# Reshaping a minibinder against KhpA

The target is the bacterial RNA-binding protein KhpA, and the starting design is a helical minibinder of 70 residues. All structures and binding outcomes here come from computation, not measurement.

Target sequence: MKELASYLAKNLVDAPDQVEVSSAEDEHSVRVTVRVADPDKGKIIGKQGKVIKAIRAVVGIAAAKSDRKVMLDLE

Starting design: PHELMKKMEKVIEQGPSKKARKAARMFAKAVIEDFIDEVGGSEGAEEKMVKLLKKLIKILKEIIKYLKNN

The predicted pose of the binder on its target:
């Protein structure tokens, strides 16, 4: 999941070398934290939050295969 | 750009489940809509759209591959 989130973020931003993704997993959830350069945050969020909502949907399908809920946040 | 859109749709249809295909389509739509709002109507917009669609096809293939394998 961390790898997919990293791949998506790096392909959406202008400064892919500043993308950092971390994950923390427990029995019931996976928290994925995405950091990008400040000017790139809009590209991850997208208009009306539609891009980050789509990223959450894609990563959430992978999490559901292991019976976990994903929490994906942009810092 | 018509041929690339058809190719993109074919890639999305390879999704392993209805939810995966819906999520992949949601991602593609969101990215394209943002691009149209940003660069639509400007000079060179068609060239930029072709580049975006080629990149998006690669991204979508990786999404589908990941969801099939995980």

Two binder helices form the interface. On helix 2, A23, M26 and A30 lie along the target helix spanning K50 to V58, while F27 reaches target L8, L12, A54 and I55. The binder's E33 and D37 form salt bridges with target K50 and K47, respectively, and its D34 hydrogen-bonds to the K47 backbone.

On helix 3, K55, I59 and E62 gather around target Y7 and N11, and I63 meets target L8 and V58. Further along, Y66 rests on target L4 and A62, and L67 on target I61 and A62.

Each mutant is built on, and compared with, the baseline: the best design so far. Replacements are always in the binder.

## K to H at position 19, M to L at 26, F to L at 27, I to T at 59

This mutant is predicted to be strongly destabilizing for binding. L26 only grazes target A54, and L27 loses target L8, L12 and I55. H19 settles against target I61 and T59 hydrogen-bonds to target N11, but these gains apparently cannot offset the thinner hydrophobic packing.

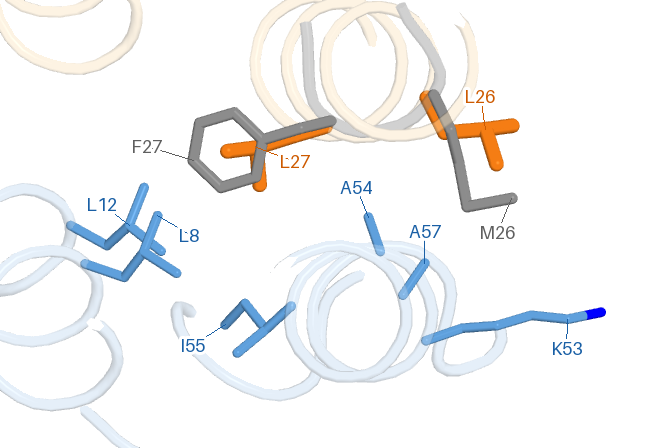
F to L at position 27 and M to L at 26 (old side chains gray, new orange), with target L8, L12, A54 and I55 in blue. Each close-up shows one of several predicted models, with close polar atoms joined by dashes; the text goes by what most predictions agree on, which may be fewer bonds.

## F to W at position 27, E to M at 62, L to Q at 67, N to Q at 70

After these replacements, the binder is expected to bind far more loosely. W27 trades target L12 for V58, polar Q67 gives up target A62, and the salt bridge to target K50 disappears. No single replacement can be blamed.

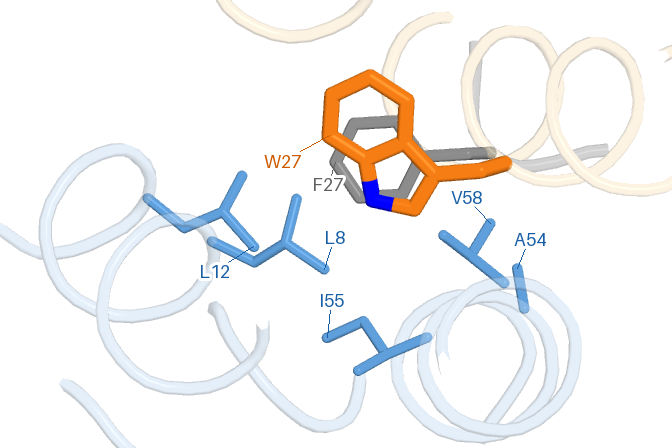
F to W at position 27, among target L8, L12, I55 and V58.

## A to M at position 30, E to Y at 33, D to N at 34, K to L at 55

If these replacements are made, predicted binding is much worse. M30 shifts from target V51 toward A54, Y33 loses the salt bridge to target K50, and L55 loses the hydrogen bond to target N11. Methionine may also be too bulky for alanine's site.

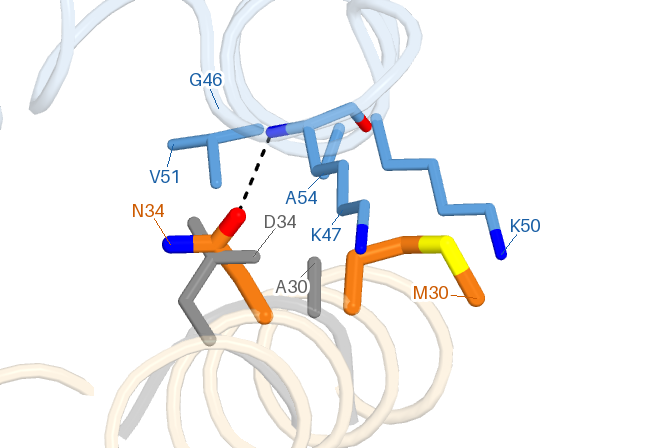
D to N at position 34 and A to M at 30, near target K47, K50 and V51.

## E to W at position 33

This replacement leaves the modelled binder neither tighter nor looser than the baseline. Tryptophan gives up the salt bridge but lies against target K47, Q48 and K50, possibly an even exchange.

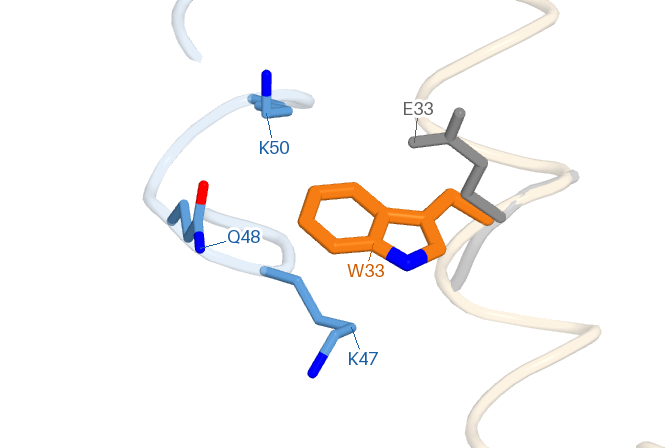
E to W at position 33, beside target K47, Q48 and K50.

## D to A at position 37, E to P at 43, K to R at 58, I to V at 63

The computed verdict is stabilizing for binding, and this mutant becomes the baseline. A37 swaps a salt bridge for packing against target K47, which the binder's D34 now also leans on. P43 sits in a loop without steady target contact, R58 only brushes target Y7, and V63 touches target L8 and V58 less than isoleucine does. These contacts do not readily explain the gain.

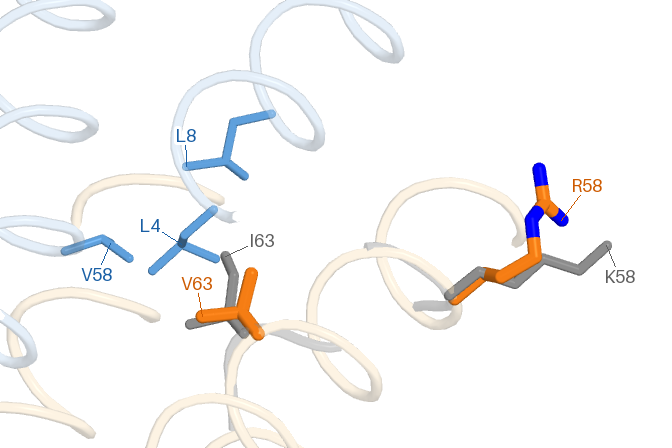
I to V at position 63 and K to R at 58, with target L4, L8 and V58.

## A to Y at position 23, M to E at 26, F to W at 27, A to F at 30

After these replacements, predicted binding is far looser, and no reliable bound arrangement emerges. Aromatic rings in place of two close-fitting alanines plausibly hold helix 2 off the target.

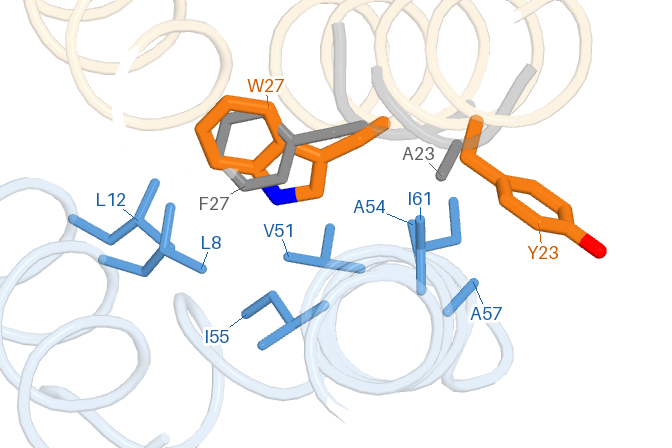
F to W at position 27 and A to Y at 23, with target L8, L12, A54 and A57.

## K to R at position 55, R to K at 58, E to D at 62, L to H at 67

With these replacements, the binder is expected to bind about equally well. R55 preserves lysine's contacts with target N11, and D62 adds a hydrogen bond to target Y7. H67 hydrogen-bonds to the target's V58 backbone but loses its A62, so extra hydrogen bonds need not bring a net gain.

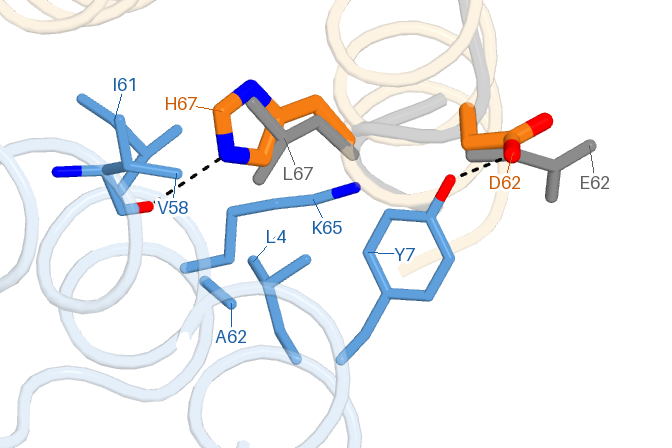
L to H at position 67 and E to D at 62, near target Y7, V58 and A62.

## E to D at position 33

Shortening this acid makes predicted binding neither tighter nor looser. Aspartate loses the salt bridge to target K50 and gains nothing, suggesting that the bridge contributes little.

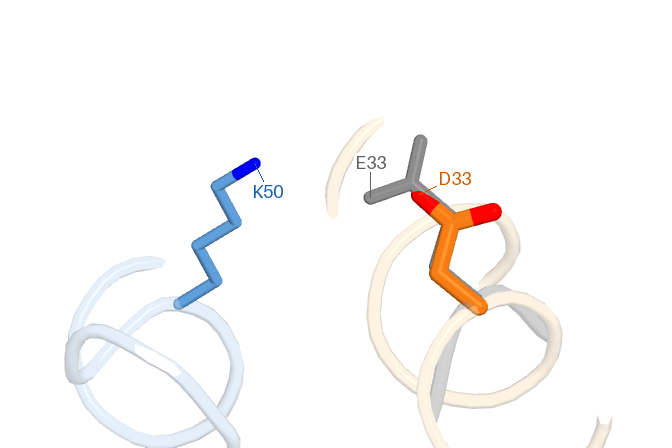
E to D at position 33, with target K50.

## A to V at position 23

The prediction for this mutant is destabilizing for binding. Valine keeps target A57 and V58 and adds I61, but the binder's distant D34 and A37 stop packing against target K47. The branched side chain may nudge the whole helix out of place.

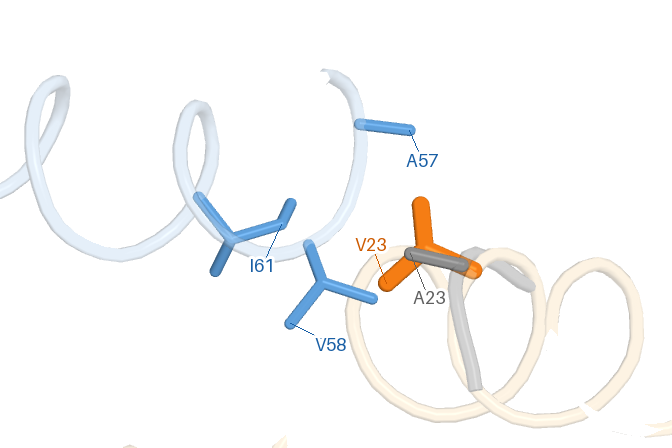
A to V at position 23, facing target A57, V58 and I61.

## E to R at position 33

After this charge reversal, the binder is predicted to bind much as before. Arginine puts a positive charge near target K50 in place of the salt bridge, further evidence that this position is tolerant.

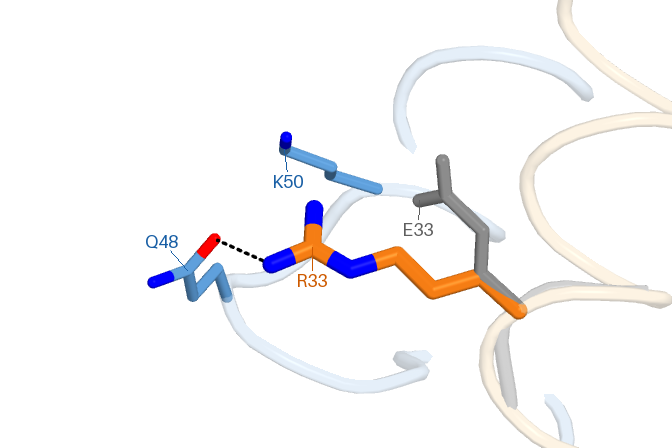
E to R at position 33, near target Q48 and K50.

## A to G at position 30, E to K at 62, Y to W at 66, L to K at 67

If these replacements are made, expected binding is far worse, and the binder cannot be placed with confidence. Glycine may weaken helix 2, and lysine would bring charge to the nonpolar target I61 and A62.

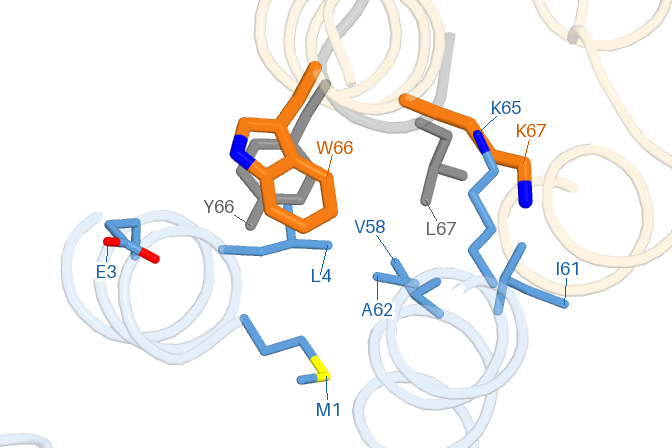
Y to W at position 66 and L to K at 67, overlaid on the earlier pose near target L4, I61 and A62.

## M to E at position 26

This replacement makes for a looser predicted binder. Methionine covers target A54 and A57, whereas glutamate scarcely reaches A54. A carboxylate is probably a poor partner for these methyl groups.

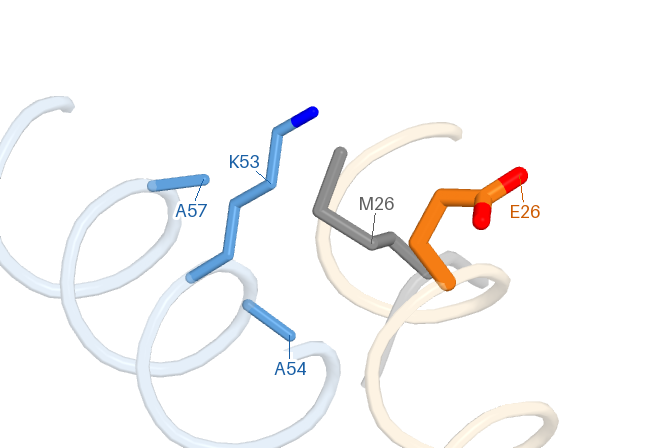
M to E at position 26, with target K53, A54 and A57.

## F to L at position 27

On its own, this replacement is computed to be roughly neutral for binding. Leucine retains target A54 but loses L8, L12 and I55, so the contacts do not explain the tolerance. The first mutant's large drop probably involves its other replacements.

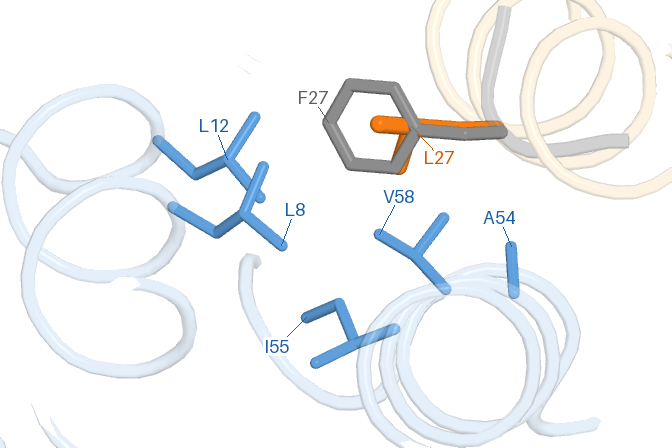
F to L at position 27, with target L8, L12, A54 and I55.

## L to W at position 67

After this replacement, the binder is predicted to bind tighter, and the mutant becomes the baseline. Tryptophan keeps leucine's contacts with target I61, A62 and K65, while also lying against target V58 and hydrogen-bonding to its backbone. The indole's broad face and NH donor seem well suited to this patch. Nearby, the binder's V63 and Y66 gain packing on target V58 and A62, respectively.

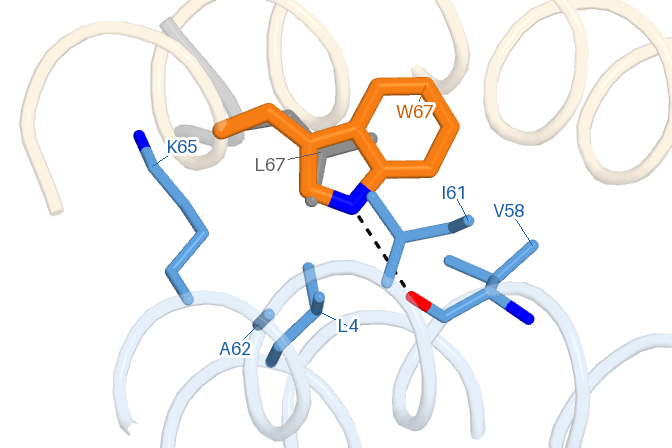
L to W at position 67, beside target V58, I61, A62 and K65.

## A to G at position 20

If this methyl group is removed, the modelled binder binds about equally well. Contact with target I61 fades, suggesting that it matters little from this position.

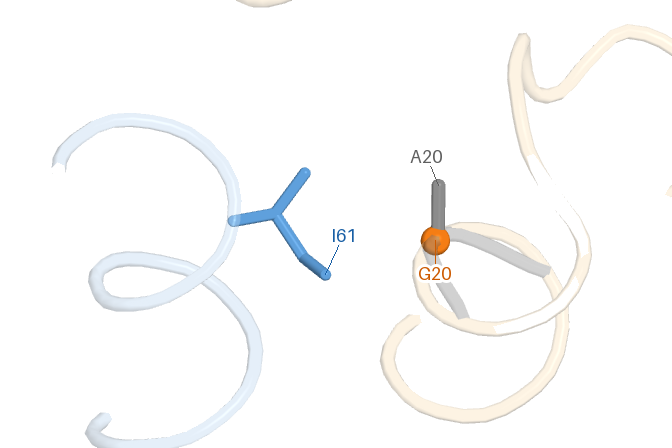
A to G at position 20, with target I61.

## M to Q at position 26, S to L at 42, L to A at 60, W to Y at 67

Together, these replacements are expected to make a looser binder. Q26 loses target K53 and A57. Y67 keeps both hydrogen bonds but packs only against target I61. Positions 42 and 60 have no lasting target contact, though they could affect the fold.

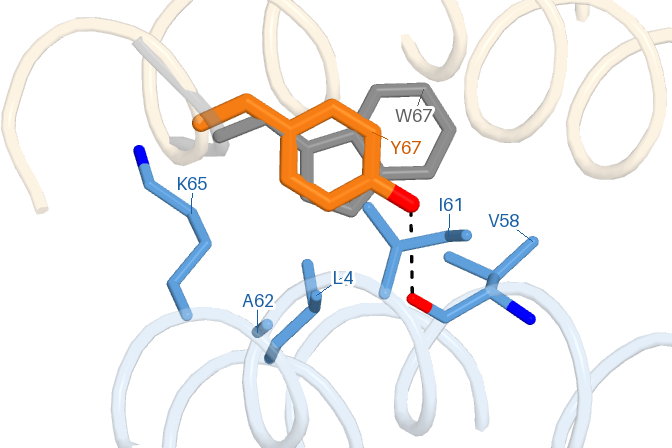
W to Y at position 67, near target V58, I61 and A62.

## W to F at position 67

The predicted effect is destabilizing for binding. Phenylalanine still meets target V58 and I61, but loses A62 and cannot donate a hydrogen bond to the V58 backbone. Tryptophan's advantage thus appears to combine reach with a donor.

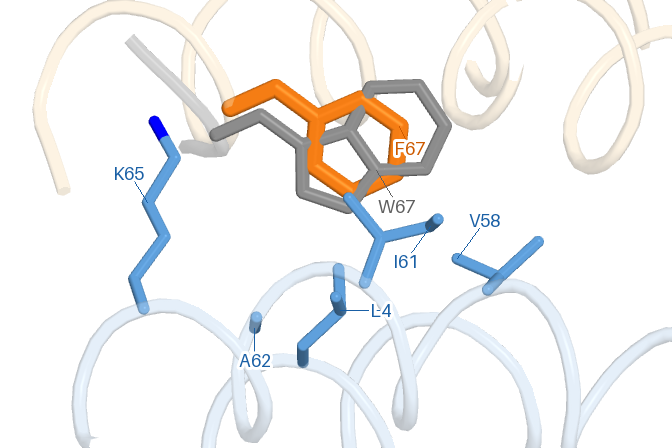
W to F at position 67, near target V58, I61 and A62.

## M to E at position 26, I to W at 59, E to N at 62, N to E at 70

After these replacements, computed binding is far looser. W59 and N62 gain hydrogen bonds to target N11 and Y7, respectively, but the binder's K55 loses hold of target N11, perhaps crowded out by tryptophan. E26, already unfavorable alone, again sheds methionine's packing.

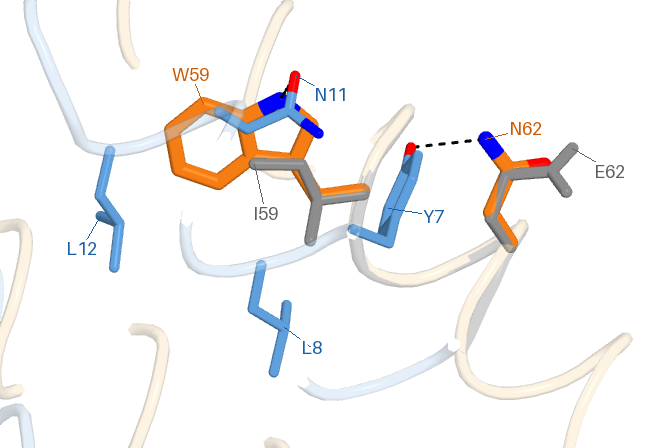
I to W at position 59 and E to N at 62, with target Y7, N11 and L12.

## A to V at position 20, M to F at 26, I to Y at 59, V to H at 63

If these replacements are made, the binder is predicted to bind much worse, with no dependable placement on the target. All four enlarge interface side chains, so overcrowding is a plausible cause.

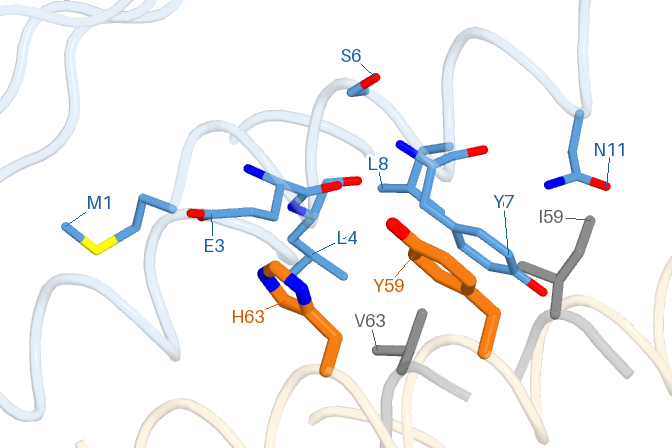
I to Y at position 59 and V to H at 63, overlaid on the earlier pose near target L4, Y7, L8 and N11.

## What KhpA wants from a binder

The best design carries D to A at position 37, E to P at 43, K to R at 58, I to V at 63 and L to W at 67. It is predicted to bind far better than the start, through a confidently modelled interface in which R58 also hydrogen-bonds to target N11.

Final design: PHELMKKMEKVIEQGPSKKARKAARMFAKAVIEDFIAEVGGSPGAEEKMVKLLKKLIRILKEVIKYWKNN

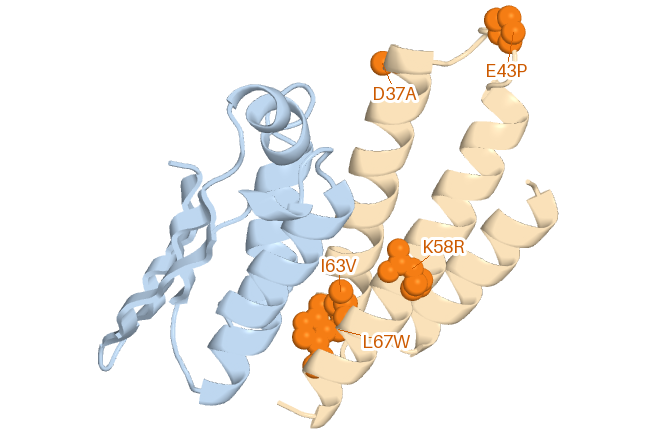
The final complex, with the target pale blue, the binder pale orange and side chains that differ from the start as orange spheres.

On helix 3, the predictions favor tryptophan at position 67, covering target V58, I61 and A62 while hydrogen-bonding to the backbone. The best design also keeps Y66 against target M1 and L4, and K55 and I59 against target N11. The binder's A37, P43, R58 and V63 are supported only as a group.

On helix 2, the predictions favor a small alanine at 23 and a long, nonpolar methionine at 26. Alanine at 30 and D34, which meets the target's K47 backbone, look worth keeping, though neither is tested alone. Position 33 accepts varied side chains, 20 tolerates glycine and 27 tolerates leucine.

The predictions argue against valine at 23, an acid at 26, phenylalanine in place of tryptophan at 67, and enlarging several interface side chains at once.